Client: The target is a bacterial DUF4180 domain-containing protein.

Target sequence: MKFIIHNLNNTSAIELLTDEKCFQSEQDALDLMANVDYQFNSRKIIVHKENVDENFFNLRTGLAGGILQKFTNYKVRLAIVGDFTNYSSKSFRDFMYESNKNKLIMFLPDLDTALKEFES

Starting nanobody: ELQLVESGGGLVQAGGSLTVSCAASGDVLNIVIIGWSRQAPGKERELVAEILGRRLINYADTVKGRFTISRDNAKNTLYLQMNSLKPEDTAMYYCAAQYSLGGETILHWGQGTQVTVSG

In silico complex, binder last:
Amino acid sequence: MKFIIHNLNNTSAIELLTDEKCFQSEQDALDLMANVDYQFNSRKIIVHKENVDENFFNLRTGLAGGILQKFTNYKVRLAIVGDFTNYSSKSFRDFMYESNKNKLIMFLPDLDTALKEFES
Amino acid sequence: ELQLVESGGGLVQAGGSLTVSCAASGDVLNIVIIGWSRQAPGKERELVAEILGRRLINYADTVKGRFTISRDNAKNTLYLQMNSLKPEDTAMYYCAAQYSLGGETILHWGQGTQVTVSG
Repeated sequence: MKFIIHNLNNTSAIELLTDEKCFQSEQDALDLMANVDYQFNSRKIIVHKENVDENFFNLRTGLAGGILQKFTNYKVRLAIVGDFTNYSSKSFRDFMYESNKNKLIMFLPDLDTALKEFES
Repeated sequence: ELQLVESGGGLVQAGGSLTVSCAASGDVLNIVIIGWSRQAPGKERELVAEILGRRLINYADTVKGRFTISRDNAKNTLYLQMNSLKPEDTAMYYCAAQYSLGGETILHWGQGTQVTVSG
């Protein structure tokens, strides 16, 4: 598990680079937030869609809702970057739309978009 | 082995303030979450405040704005500053830490310190 530091004006955004799946559980999300906070003192995390466990994208598992609640509780911002155009589930598309509106947890097309959103 | 020892509880009048402390010793390097929970007589234990990592803080809605959690990593000590205390805050206050050991997540509790708010 490796991290790339993206230095922005007055803040840093931390990109997770891994060959492993993340967000397999709420505990995985807590561990990621703690690690990023501990190493980089950052509340802005970028993960790639292909590294997110597929159960996250199935709302019936409750995994996405539970994980996003943890990010909300600790006021940590998350960007999941990748191609979301192939998701046919209306409930997940609605979930992404609402999540993107609050800008705490965002589903974005690429890294550059995520970095622009984290610029403060 | 991780040990957690609470202190600083006592009797205080409504509207008053009190700070409770939790001294952590032993296997402190692996702590992921450390915080305070409380249990009033006849009620279930409830989260009060916790720290994830170094500085990511979560408060229960019932204490937000009145309580402040902090830690001194040099002393391995966790603090809860309680202001504007109400009789409803009367409870046993427990320090708790969640840590990873051998790939398992383990939750430890202290023995607790009693806070009694009169008035």

Consultant: All the structures, and every verdict on whether binding rises, falls or holds, are computed rather than measured.

Client: The first trial is Q98H on the nanobody. What happens?

Consultant: Gln98, in CDR3, hydrogen-bonds to the target's Gln27. The mutation is predicted to impair binding, so the starting design stays the parent. No reliable pose emerges, but histidine may be unable to reproduce that bond.

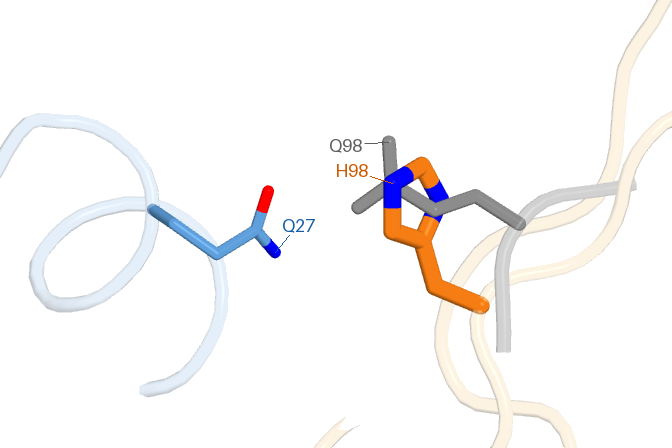
Q98H beside target Gln27, with the old side chain gray, the new one orange and target residues blue. In every panel, a dashed line is a polar contact in that particular model; the text goes by what most predictions agree on, which may be fewer bonds.

Client: What about L52M+N58Q+Q98N?

Consultant: In CDR2, Leu52 rests against target Leu30, Met33, Ala34 and Tyr74, and Asn58 against target Asn73 and Tyr74; Gln98 bonds as before. Computed binding goes down sharply. With no dependable pose, the loss cannot be assigned to any one mutation.

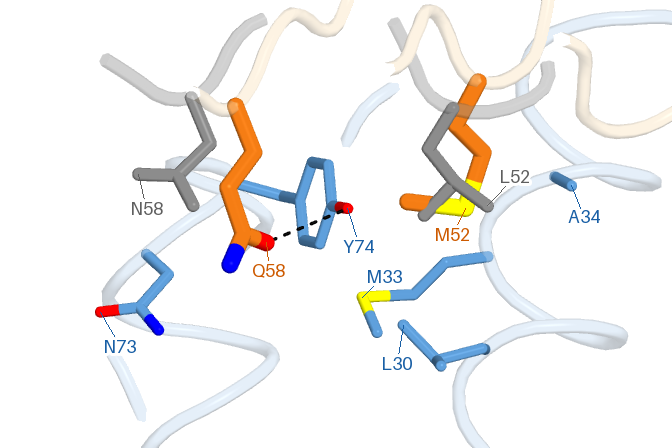
L52M and N58Q with target Leu30, Met33, Ala34, Asn73 and Tyr74.

Client: And E50M+L52N+G53Y?

Consultant: Besides Leu52, this changes Glu50, which touches and hydrogen-bonds to target Tyr74, and Gly53, which grazes target Ala34 and Asp37. The variant comes out far behind in the prediction and cannot be placed reliably. A lost hydrogen bond, poorer hydrophobic contact and crowding could each contribute.

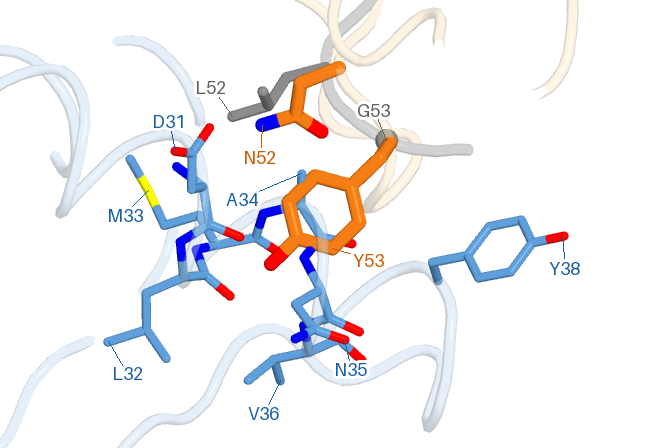
L52N and G53Y, laid onto the parent's pose, near target Met33, Ala34 and Tyr38.

Client: How does G53N+R54F+R55Y fare?

Consultant: Just after Gly53, both arginines hydrogen-bond through their backbones to target Asp37. Arg54 also leans on target Tyr38, while Arg55 bonds to target Asn41 and, through its backbone, target Arg43. The combination is expected to hurt badly. Its pose is uncertain; perhaps this stretch of CDR2 no longer fits closely enough to bond.

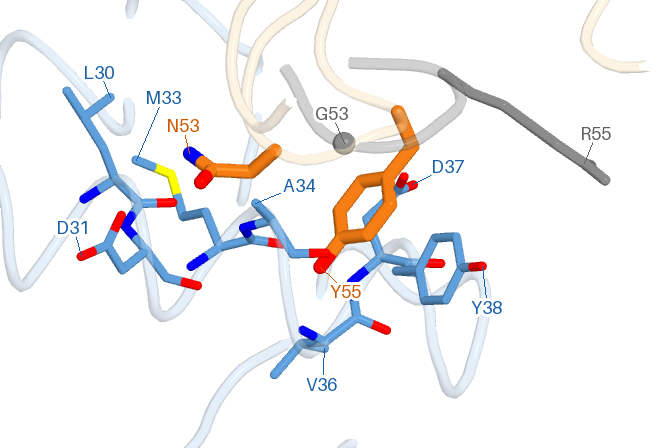
R55Y and G53N, overlaid on the parent's pose, near target Ala34, Asp37 and Tyr38.

Client: What does L52W+R54L+I57N do?

Consultant: Leu52 sits on the hydrophobic patch around target Met33, Arg54 meets target Asp37 and Tyr38, and Ile57 brushes target Asn73 and Tyr74. Predicted binding falls steeply, leaving no trustworthy pose. Tryptophan may be too large for the patch, though this trial does not isolate it.

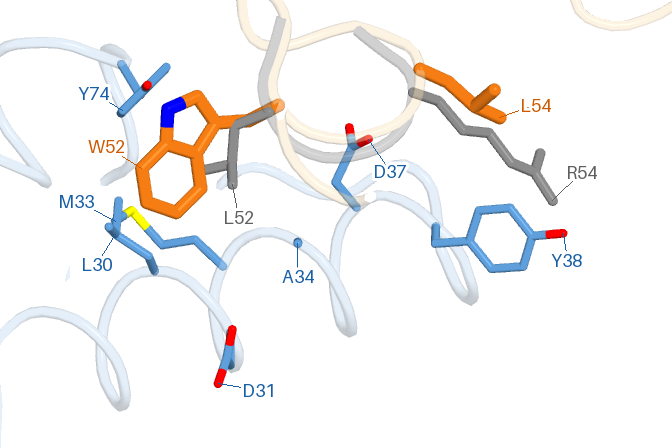
L52W and R54L, superimposed on the parent's pose, with target Leu30, Met33, Tyr38 and Tyr74.

Client: What about S100K?

Consultant: Ser100, in CDR3, has no lasting contact with the target. Computed binding goes up greatly, and this variant becomes the parent. Lys100 forms a salt bridge with Asp31 on a target helix. Its long, positive side chain probably gains by reaching a negative charge that serine leaves unpaired.

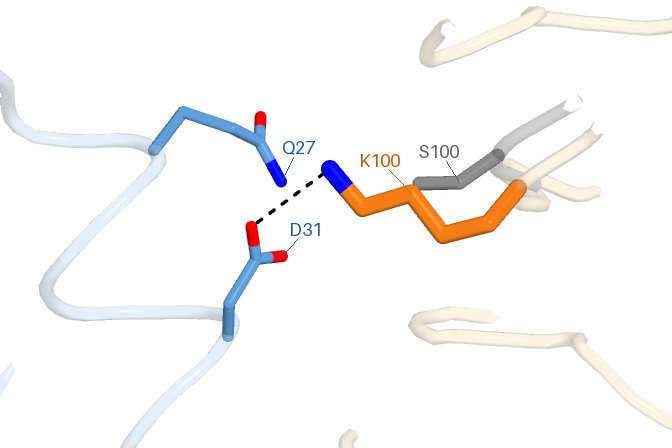
S100K with target Gln27 and Asp31.

Client: And I33L on that parent?

Consultant: Ile33, in CDR1, lies against target Leu30. Predicted binding is about the same, so the mutation is not kept. Leu33 only skims target Tyr74, suggesting that the original contact contributes little.

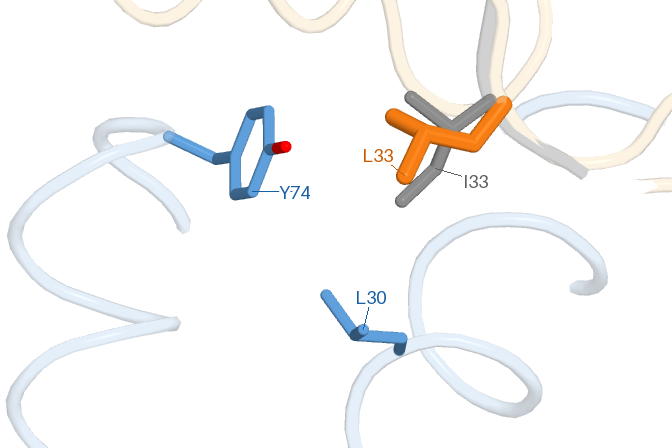
I33L with target Leu30 and Tyr74.

Client: How about its neighbor, V32I?

Consultant: Val32 lightly touches target Gln27, Leu30, Asp31 and Ala34. The prediction comes out roughly level, and valine stays. Ile32 keeps these faint contacts except with Leu30, which binder Ile33 also loses. CDR1 seems to depend little on that residue.

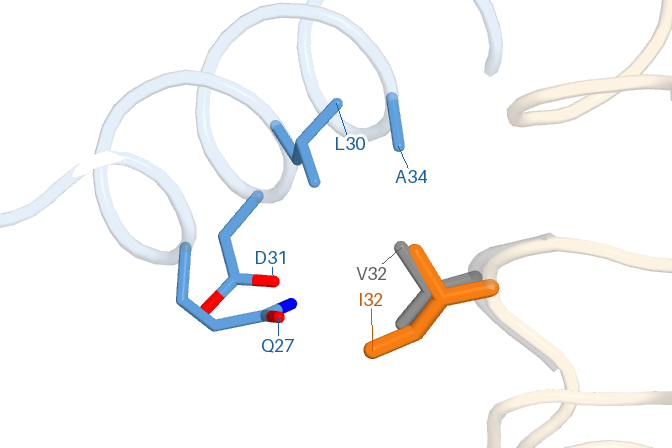
V32I with target Gln27, Leu30, Asp31 and Ala34.

Client: What happens with Q98F?

Consultant: Gln98 still hydrogen-bonds to target Gln27 in this parent. The mutation is predicted to impair binding severely. Phe98 makes no stable target contact, and its ring cannot replace the bond. Since histidine also falls behind, glutamine's particular reach and amide group probably matter.

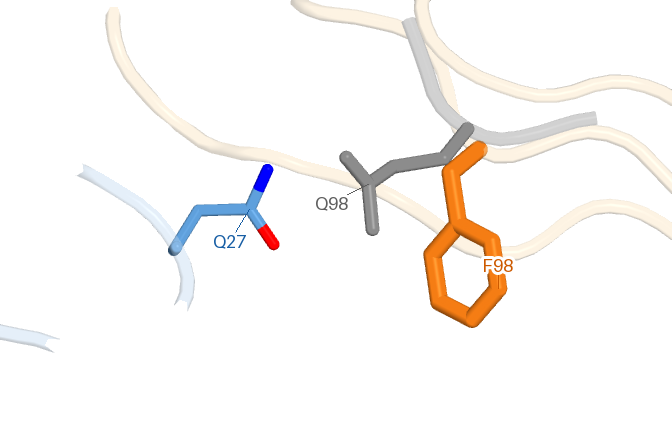
Q98F with target Gln27.

Client: And G53D?

Consultant: Here the backbone of Gly53 hydrogen-bonds to target Tyr38. Aspartate is expected to hurt greatly, and gives no credible pose. A side chain may not fit so near the helix, and a negative one could also repel target Asp37.

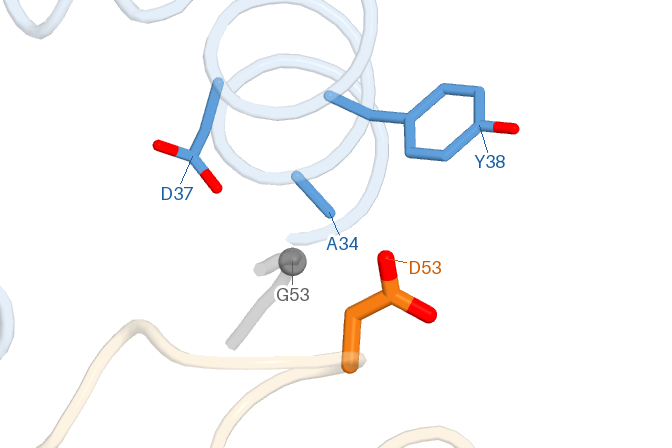
G53D with target Ala34, Asp37 and Tyr38.

Client: What does R54L do alone?

Consultant: Arg54 lies against target Tyr38 and bonds to that residue's backbone, while its own backbone bonds to target Asp37. Leucine is predicted to improve binding and joins Lys100 in the parent. It loses the bond to Tyr38 but keeps the other contacts, and binder Arg55 now settles against Asp37. A compact nonpolar side chain may suit the tyrosine ring better. The loss with L52W+R54L+I57N therefore probably stems from the other mutations.

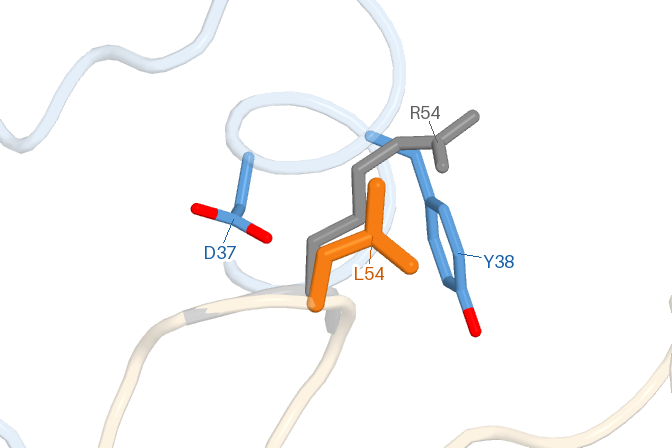
R54L with target Asp37 and Tyr38.

Client: How does I31L+G53F+R55Y compare?

Consultant: Binder Ile31 has no persistent target contact, and Gly53 grazes target Ala34 and Asp37. Arg55 now forms a salt bridge with Asp37, alongside its bonds to target Asn41 and Arg43. Computed binding drops heavily, with no reliable pose. Crowding by phenylalanine or loss of arginine's polar contacts could be responsible.

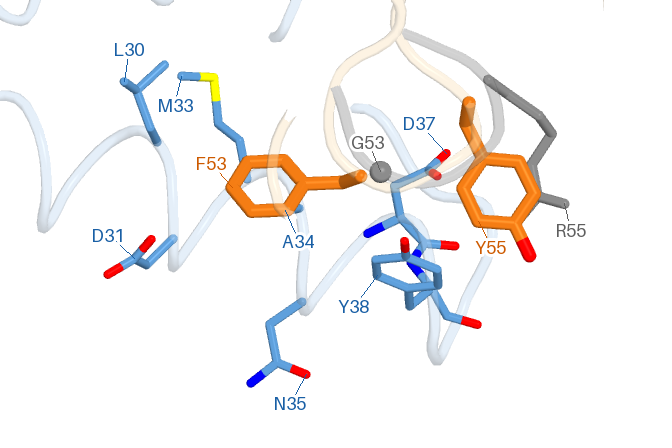
R55Y and G53F, laid onto the parent's pose, near target Ala34, Asp37 and Tyr38.

Client: What about V32I with Leu54 in place?

Consultant: Val32 brushes target Gln27, Asp31 and Ala34. Predicted binding hardly moves, and the parent stands. Isoleucine makes the same glancing contacts, so its extra carbon apparently adds nothing useful.

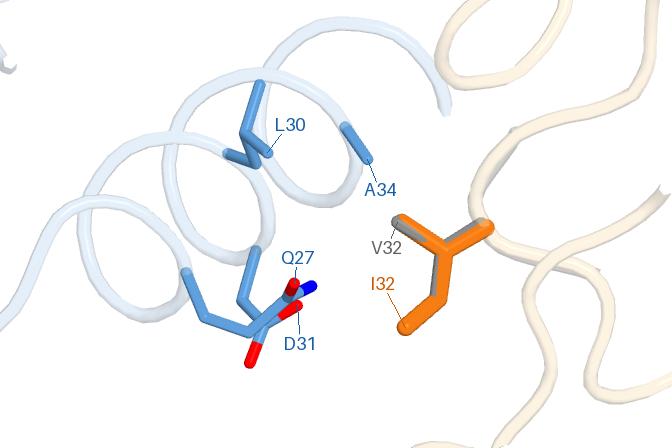
V32I near target Gln27, Leu30, Asp31 and Ala34.

Client: And I33L in this background?

Consultant: Ile33 rests on target Leu30. Computed binding is again essentially unchanged, so isoleucine stays. As before, leucine trades that contact for a faint one with target Tyr74.

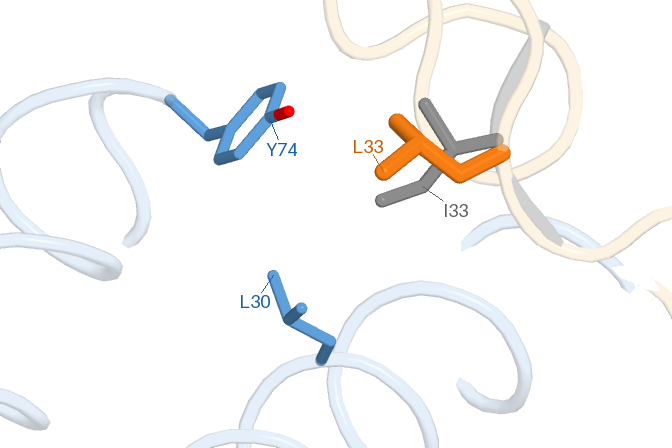
I33L near target Leu30 and Tyr74.

Client: What does L52N do by itself?

Consultant: Leu52 nestles among target Leu30, Met33, Ala34 and Tyr74. Asparagine comes out far behind in the prediction. There is no dependable pose, but a polar amide likely suits this nonpolar patch poorly. The methionine and tryptophan variants hint that shape matters too, although both carry other mutations.

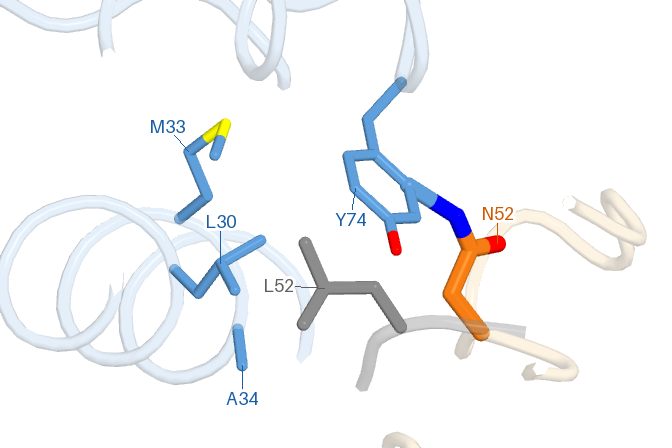
L52N with target Leu30, Met33, Ala34 and Tyr74.

Client: How about G53V?

Consultant: Gly53 only just reaches target Ala34 and Asp37. Valine is expected to hurt considerably, and the variant cannot be placed with confidence. Since uncharged valine and charged aspartate each lose out alone, the likely need is for glycine's small size or backbone flexibility.

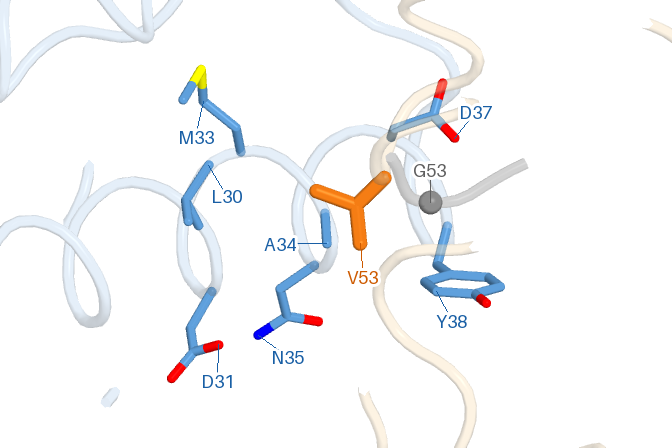
G53V, overlaid on the parent's pose, near target Ala34, Asp37 and Tyr38.

Client: And I33L+R55H+L101R?

Consultant: Ile33 touches target Leu30; Arg55 engages target Asp37, Asn41 and Arg43; Leu101, in CDR3, has no consistent contact. The combination is expected to help and becomes the parent. His55 gives up the salt bridge but keeps the backbone bonds, and it touches and hydrogen-bonds to both Asp37 and Asn41. Leu33 grazes target Tyr74, and Arg101 finds no steady partner. I33L alone is neutral, which points toward the other mutations, but neither is isolated and the contacts do not clearly explain the gain.

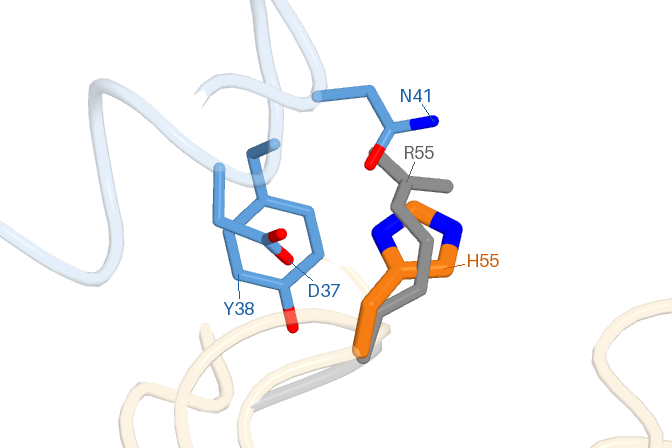
R55H with target Asp37, Tyr38 and Asn41.

Client: Which design is best overall?

Consultant: That one, carrying I33L+R54L+R55H+S100K+L101R. Its predicted binding is far better than the starting design's, and its interface is modelled with confidence.

Its sequence: ELQLVESGGGLVQAGGSLTVSCAASGDVLNIVLIGWSRQAPGKERELVAEILGLHLINYADTVKGRFTISRDNAKNTLYLQMNSLKPEDTAMYYCAAQYKRGGETILHWGQGTQVTVSG

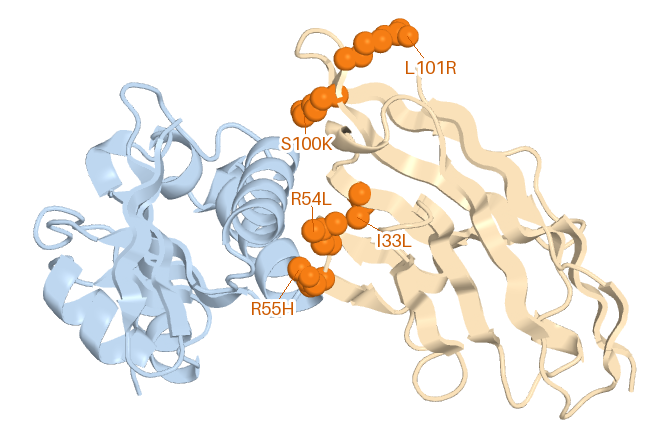
The final complex, with the target pale blue, the binder pale orange and side chains that differ from the start as orange spheres.

Client: What does this target want from a binder?

Consultant: The predictions favor a CDR2 fitted closely against the target's helices. Nonpolar Leu52 and Leu56 cover the patch around target Met33 and Tyr74, Leu54 meets target Tyr38, and position 53 stays glycine. The backbone at 54 and 55 bonds to target Asp37, and a hydrogen-bonding side chain at 55, histidine or arginine, reaches target Asp37 and Asn41. Binder Glu50 and Asn58 also contact target Tyr74, though their individual importance, like that of Leu56, is untested.

In CDR3, they favor glutamine at 98 for target Gln27, which binder Thr105 also touches, and positively charged lysine at 100 for target Asp31. Conservative swaps at binder positions 32 and 33 make little computed difference. The predictions argue against adding a side chain at 53, making 52 polar, or putting an aromatic ring at 98.